# Substitutions in a minibinder against a DUF4145 domain-containing protein

The binder covered a mostly helical surface of the target, a DUF4145 domain-containing protein. Aromatic side chains clustered at one end, aliphatic ones lined the middle, and charged residues lay along the rim.

Target sequence: MAVYFFFFYSLGSELQLKTYSVIEHALRIKANRQDLMLRQLLVLANHKNWLKDSGFRHIEEPDSENSYCASLVKTLPQLRNESAHGVPPLVWDCIGHIEKCADLVNQLFPRPRKAH

Starting binder, 65 residues in two helices: DDDEEFANELADLFEELAEILRKAVKVFKKAKKKKSAKSAMKALMPHLPKILKILEKIEELLSKS

Here is the predicted structure of the unmutated complex.
């Protein structure tokens, strides 16, 4: 039991690190700015309207002011810092973060329409 | 082009990862409720290699850019 539990905590930590690395990397590519930090990249993304609340599957009631996307400027860097200093999440707590990551990347680099 | 292909592949890997994790969680919870925590962990083990392989692919993509 304890060995399996420890293993899943290690996996949760890895999943979280990959998620934030991908988000930051995708934003740098989209912005063509390797010199910017995550907070600066999110400010730019909001200014350029690259992200919409409606593009995130976990947002049930997206609003026209993109309040969730605006909140990411503060919440994403905070969550990244917590993952580096806090207790790692269990693997099933990471699924939402992974889905948010996919949603974010797909908004930065939209797929062709014929994907049906 | 190369940036779009990179981003699309990355998003596909994350989608596949989320799908595998959701299946694994479902199997784990069902087995824990009906049998035991030990059985639940055994039911989860076949999913772990797939998860690790996807994580390796994500790392490879990140290192190329």
């Amino acid at each position: 039991m304890a060995v399996y539990f420890f293993f899943f905590y290690s996996l949760g930590s890895e999943l979280q690190l990959k998620t934030y690395s991908v988000i930051e990397h995708a934003l740098r590519i989209k912005a063509n700015r390797q010199d910017l930090m995550l907070r600066q990249l999110l400010v730019l993304a909001n200014h350029k309207n690259w992200l919409k609340d409606s593009g995130f599957r976990h947002i049930e009631e997206p609003d026209s002011e993109n309040s969730y996307c605006a909140s990411l400027v503060k919440t994403l860097p905070q969550l990244r810092n917590e993952s580096a200093h806090g207790v790692p999440p269990l693997v099933w707590d990471c699924i939402g973060h992974i889905e948010k990551c996919a949603d974010l990347v797909n908004q930065l680099f939209p797929r062709p329409r014929k994907a049906h | 082009d190369d940036d779009e292909e990179f981003a699309n592949e990355l998003a596909d890997l994350f989608e596949e990862l989320a799908e595998i994790l959701r299946k694994a969680v479902k199997v784990f919870k069902k087995a824990k409720k009906k049998k035991s925590a030990k059985s639940a962990m055994k039911a989860l083990m076949p999913h772990l290699p797939k998860i690790l392989k996807i994580l390796e692919k994500i790392e490879e993509l990140l290192s190329k850019s």

All structures and outcomes were computed rather than measured, with each change judged from the predicted interface. Every design altered the baseline, the best binder so far, which began as the starting sequence.

## Phenylalanine 14 to tryptophan, methionine 41 to phenylalanine

This design was predicted to bind far worse. In the first helix, Phe14 had rested among target Thr19, Val22, Ile98 and Cys101; tryptophan also reached Lys18. In the second helix, Phe41 kept target Tyr4 but traded Phe8 for Val3. The larger rings may have crowded the interface.

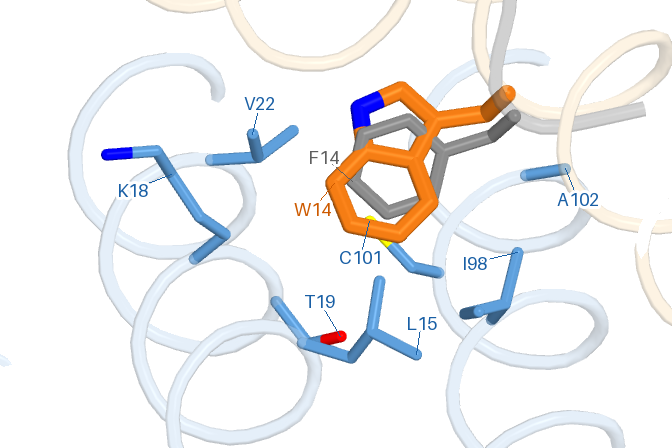
Phenylalanine 14 to tryptophan, with the old side chain gray, the new one orange, and target residues including Lys18, Val22 and Ile98 blue. Here and below, any dashes link polar atoms that lie close in one sampled model; a bond that most other predictions lack is treated as absent in the text.

## Phenylalanine 28 to methionine, leucine 55 to phenylalanine

The pair was computed to be unfavorable. Position 28, late in the first helix, left target Trp92 for Tyr4, Phe7 and Phe8, while binder Met41 lost Tyr4. Phe55 spread from target Leu15 to Leu11, Glu14 and Lys18. This wider reach perhaps failed to repay the lost aromatic packing.

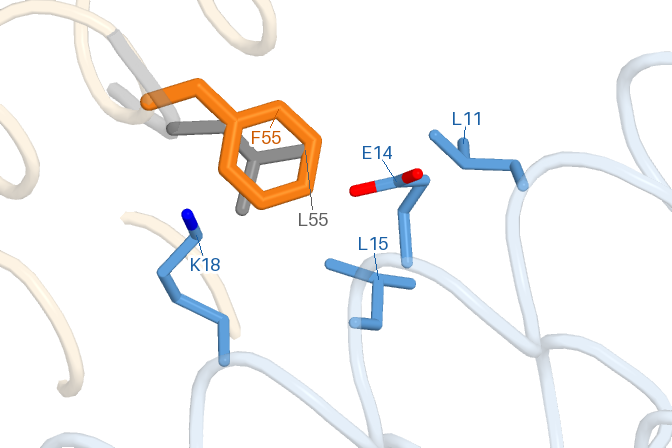
Leucine 55 to phenylalanine, beside target Leu11, Glu14, Leu15 and Lys18.

## Lysine 38 to leucine, leucine 55 to valine

Predicted binding hardly changed, and the baseline stayed. In the second helix, neither residue at position 38 steadily touched the target. The shorter Val55 only grazed target Leu11 and Leu15, so the original packing against Leu15 appeared dispensable.

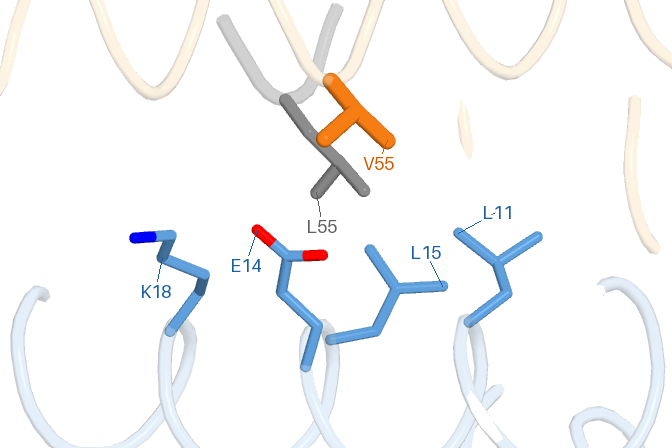
Leucine 55 to valine, near target Leu11 and Leu15.

## Aspartate 3 to tryptophan, arginine 22 to phenylalanine

These substitutions were computed to be strongly unfavorable. Near the binder's N-terminus, Trp3 kept target Ile29 and added His25, Ala26 and Phe109. Farther along, Arg22 had lain against target Ile95 and formed a salt bridge with Glu99, whereas the uncharged Phe22 merely brushed Ile95. Losing that charge pair was a plausible cost.

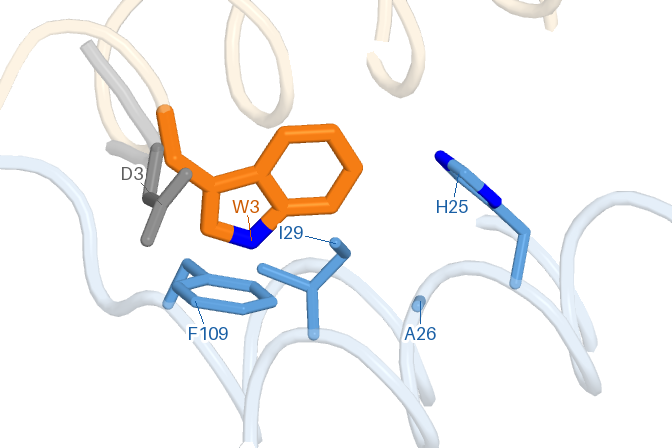
Aspartate 3 to tryptophan, with target His25, Ala26, Ile29 and Phe109.

## Alanine 7 to leucine, leucine 10 to aspartate

Much worse binding was predicted. Early in the first helix, Leu7 extended from target Phe109 to Ala26 and Ile29, but Asp10 nearly lost the contact leucine had made with target Val22. A carboxylate is costly to strip of water, which probably made it a poor neighbor for valine.

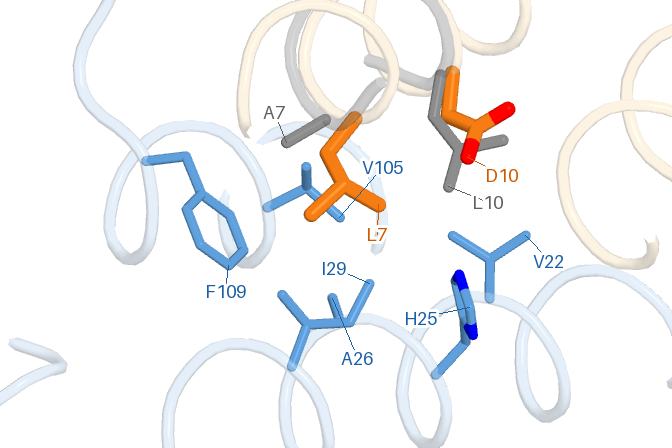
Alanine 7 to leucine and leucine 10 to aspartate, near target Val22, Ile29 and Phe109.

## Alanine 18 to phenylalanine, methionine 41 to tyrosine

The design was predicted to bind far worse. Ala18 had scarcely touched the target, whereas Phe18 pressed against its Glu99 and Ala102. Tyr41 kept target Phe8 but lost Tyr4. The binder shifted, and its N-terminal end lost target His25 and Ile29, suggesting that the original placement could not accommodate one or both rings.

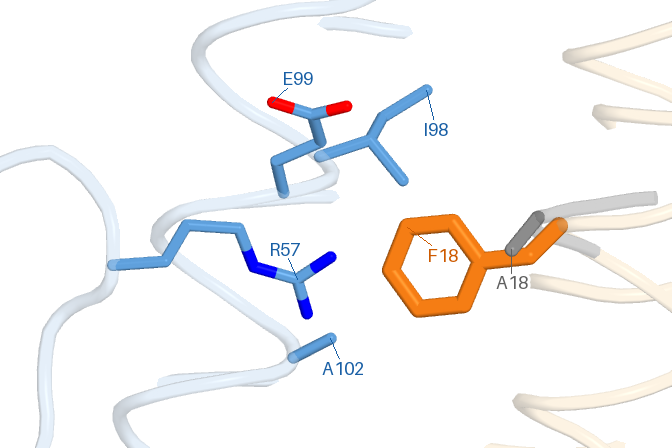
Alanine 18 to phenylalanine, near target Glu99 and Ala102, with the old binder superimposed on the new pose.

## Glutamate 4 to aspartate, aspartate 12 to glutamate

Although both substitutions preserved charge, together they were computed to be unfavorable. Asp4 met target Pro112, but Glu12 lost the salt bridge to Arg111 in the same target loop. Binder Asn8 also lost its hydrogen bonds to that arginine. Side-chain length seemed to matter in this polar cluster.

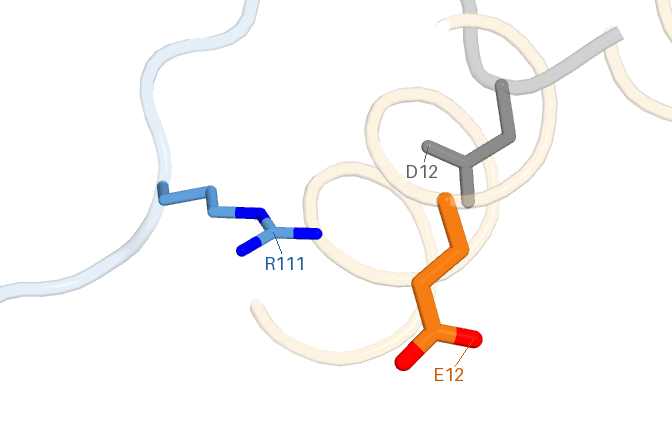
Aspartate 12 to glutamate, beside target Arg111.

## Alanine 37 to methionine, serine 65 to glutamine

The computed effect was neutral, and neither substitution was kept. Met37 gave the second helix a new contact with target Tyr4. At the binder's tail, Gln65 lay against target His25 and Ile29 but lacked serine's hydrogen bond to His25. Gains and losses may have canceled.

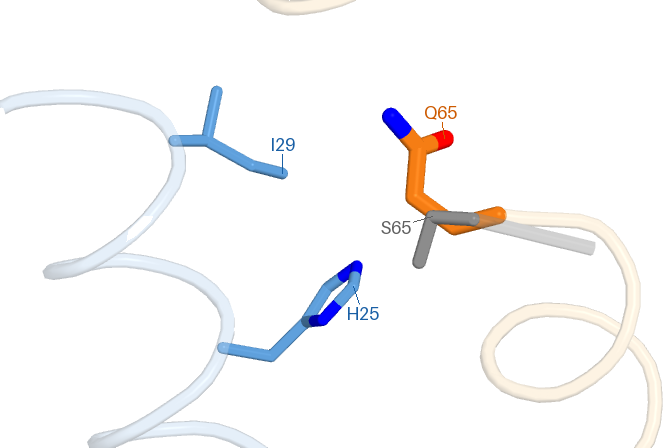
Serine 65 to glutamine, with target His25 and Ile29.

## Leucine 48 to alanine, leucine 62 to methionine

This design was predicted to bind better and became the baseline. Both sites lay in the second helix. Ala48 kept target Phe7 and added Phe6, while Met62 kept target Val22 and His25 and added Ser21. Alanine may have let the helix approach the rings, and flexible methionine may have fitted its patch better, but neither was tested alone.

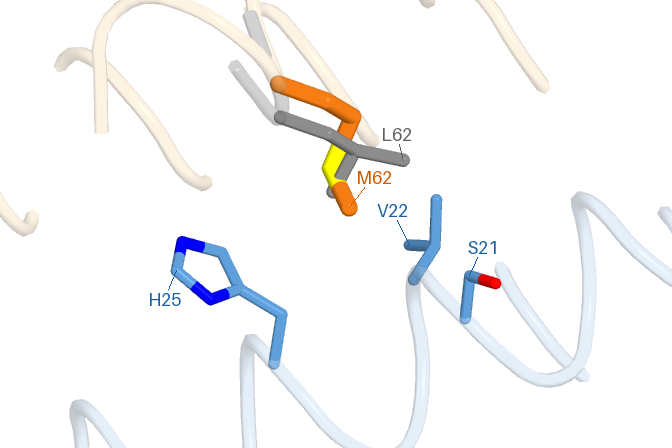
Leucine 62 to methionine, beside target Ser21, Val22 and His25.

## Phenylalanine 14 to leucine, methionine 45 to glutamate

Predicted binding was about level with the new baseline, which was retained. Leu14 kept target Ile98 and Cys101, gave up Thr19 and Val22, and gained Ala102, so a ring seemed unnecessary there. In the second helix, Glu45 touched target Val3 as methionine had.

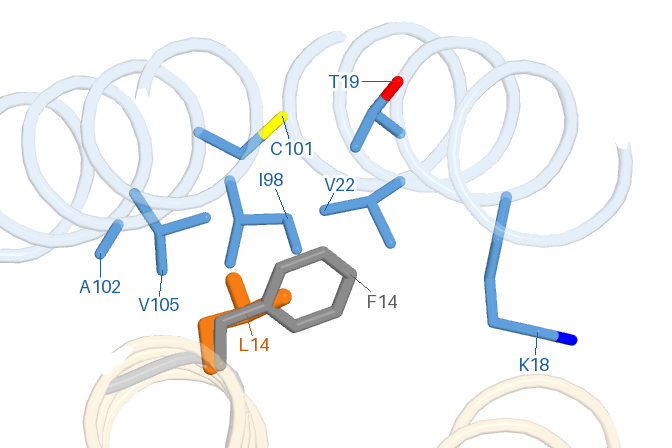
Phenylalanine 14 to leucine, among target Thr19, Val22, Ile98, Cys101 and Ala102.

## Alanine 11 to arginine, leucine 44 to phenylalanine

Worse binding was predicted for this pair. Ala11 had sat against target Val105; arginine instead formed a hydrogen bond with Asn106 and approached target Arg111. Phe44 extended from target Phe7 to Phe8 and Leu11. Repulsion between the arginines may have outweighed these additions.

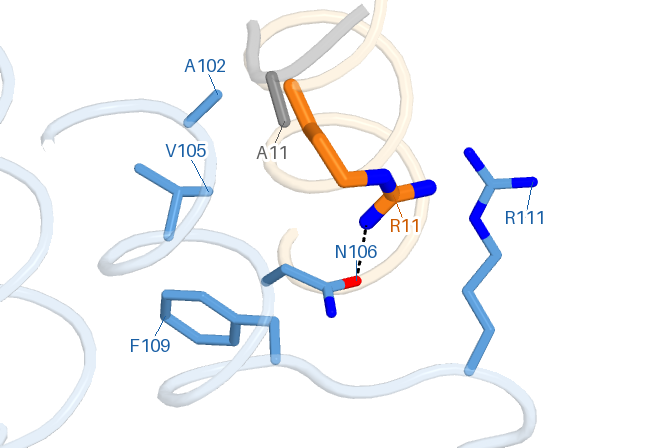
Alanine 11 to arginine, near target Val105, Asn106 and Arg111.

## Phenylalanine 14 to leucine, valine 25 to arginine

The combination was computed to be favorable, and both substitutions were carried forward. Leu14 again settled against target Ile98, Cys101 and Ala102. Later in the first helix, Arg25 kept target Trp92 and added Ile95, plausibly through its long hydrocarbon stem. The earlier neutral result with Leu14 pointed toward Arg25 as the source of the gain, although Glu45 could have masked a benefit then.

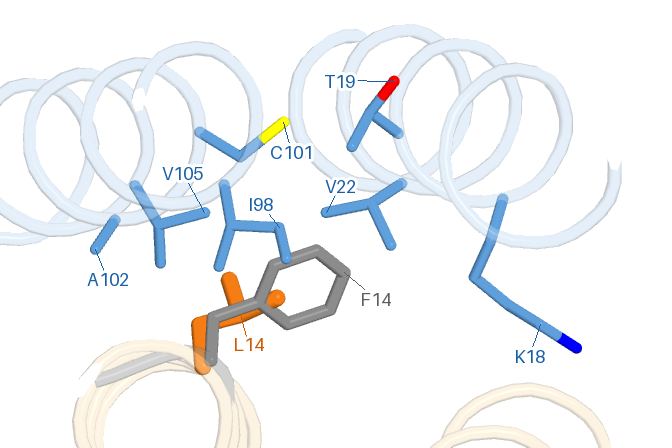
Phenylalanine 14 to leucine, with target Val22, Ile98, Cys101 and Ala102.

## Glutamate 4 to threonine, phenylalanine 28 to asparagine

The prediction barely moved, so the baseline stood. Glu4 had made no steady contact, and Thr4 only skimmed target Phe109 and Pro110. Asn28 kept target Trp92 but lost Phe8. Binder Ala40 and Ile58 gained contacts while others along the second helix lapsed, perhaps an even exchange.

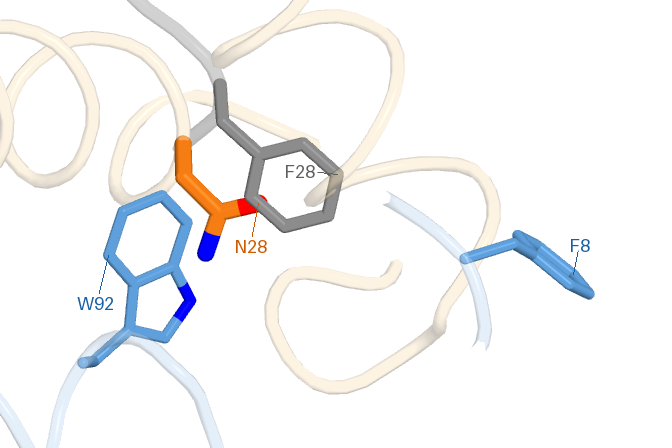
Phenylalanine 28 to asparagine, beside target Phe8 and Trp92.

## Glutamate 4 to threonine, glutamate 15 to aspartate

This design was predicted to bind about equally well and was not kept. Thr4 again stayed peripheral. Midway along the first helix, Asp15 preserved the salt bridge to target Arg57 while withdrawing from Ala102 and the like-charged Asp103. Less repulsion may have offset less packing.

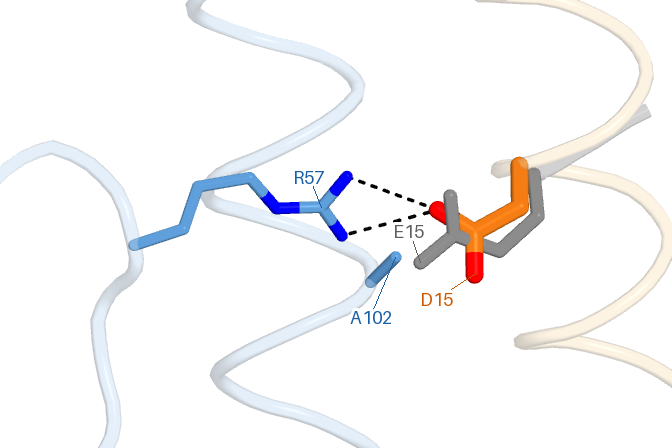
Glutamate 15 to aspartate, with target Arg57 and Ala102.

## Asparagine 8 to glutamine, phenylalanine 28 to asparagine

The pair was computed to be roughly neutral, leaving the baseline in place. Gln8 preserved the packing and backbone hydrogen bond with target Arg111. Asn28 again held target Trp92 without Phe8, as neighboring contacts rearranged. Both positions appeared tolerant of these amides.

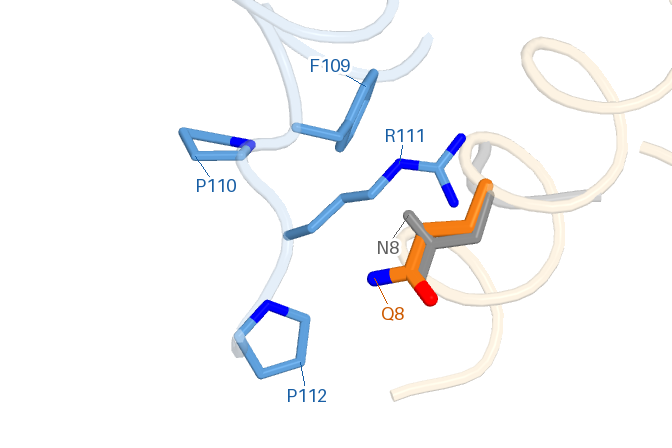
Asparagine 8 to glutamine, near target Phe109, Pro110, Arg111 and Pro112.

## Aspartate 12 to glutamate, arginine 22 to serine

Binding was predicted to be far worse. Glu12 had no steady target contact, and binder Asn8 lost its backbone hydrogen bond with target Arg111. The short, neutral Ser22 hardly reached target Ile95. The salt bridges to target Arg111 and Glu99 both vanished, a likely cause of the decline.

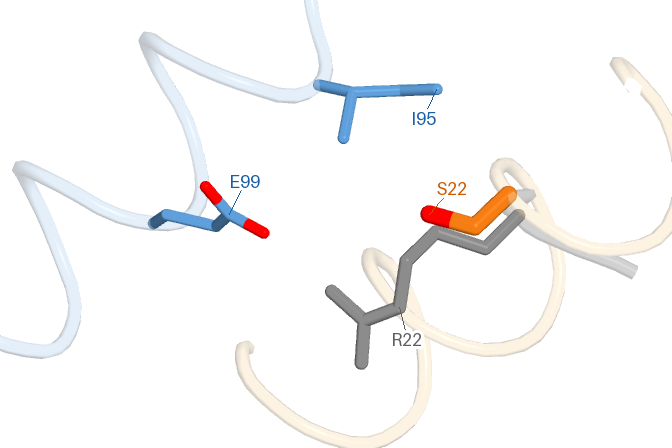
Arginine 22 to serine, beside target Ile95 and Glu99.

## The resulting binder

The best design combined phenylalanine 14 to leucine, valine 25 to arginine, leucine 48 to alanine and leucine 62 to methionine. It was predicted to bind far better than the start, and its interface was modelled with confidence.

Final sequence: DDDEEFANELADLLEELAEILRKARKVFKKAKKKKSAKSAMKALMPHAPKILKILEKIEELMSKS

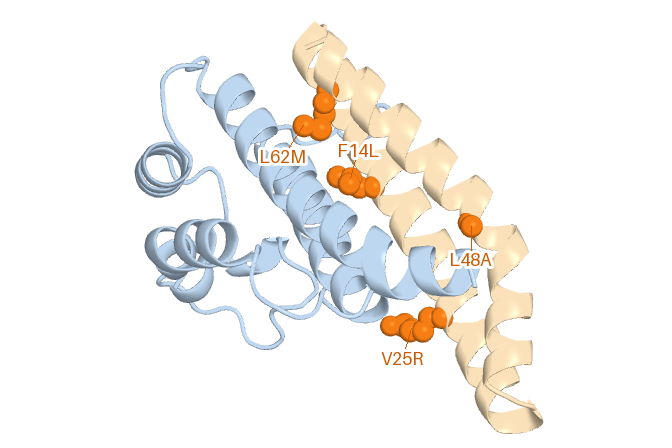
The whole final complex, with the target pale blue, the binder pale orange, and side chains that differ from the start as orange spheres.

## What the predictions favored

The predictions favored a nonpolar center of modest bulk on the binder's first helix: Leu10 against target Val22, Ala11 against target Val105, and leucine or phenylalanine at position 14 against target Ile98 and Cys101. The improved designs also placed a long Arg25 over target Trp92 and Ile95, a small Ala48 beside target Phe6 and Phe7, and a flexible Met62 across target Ser21, Val22 and His25.

At the rim, they favored matched charges: binder Asp12 with target Arg111, either acidic residue at binder position 15 with target Arg57, and binder Arg22 with target Glu99. Every design that lengthened Asp12 or replaced Arg22 was predicted to bind worse.

Because substitutions came in pairs, individual blame remained uncertain. The predictions nevertheless argued against charge at binder position 10, arginine at 11, and bulkier aromatic replacements at 14, 18 and 41. Every design that introduced a new aromatic side chain was computed to be unfavorable, even when that side chain reached more of the target.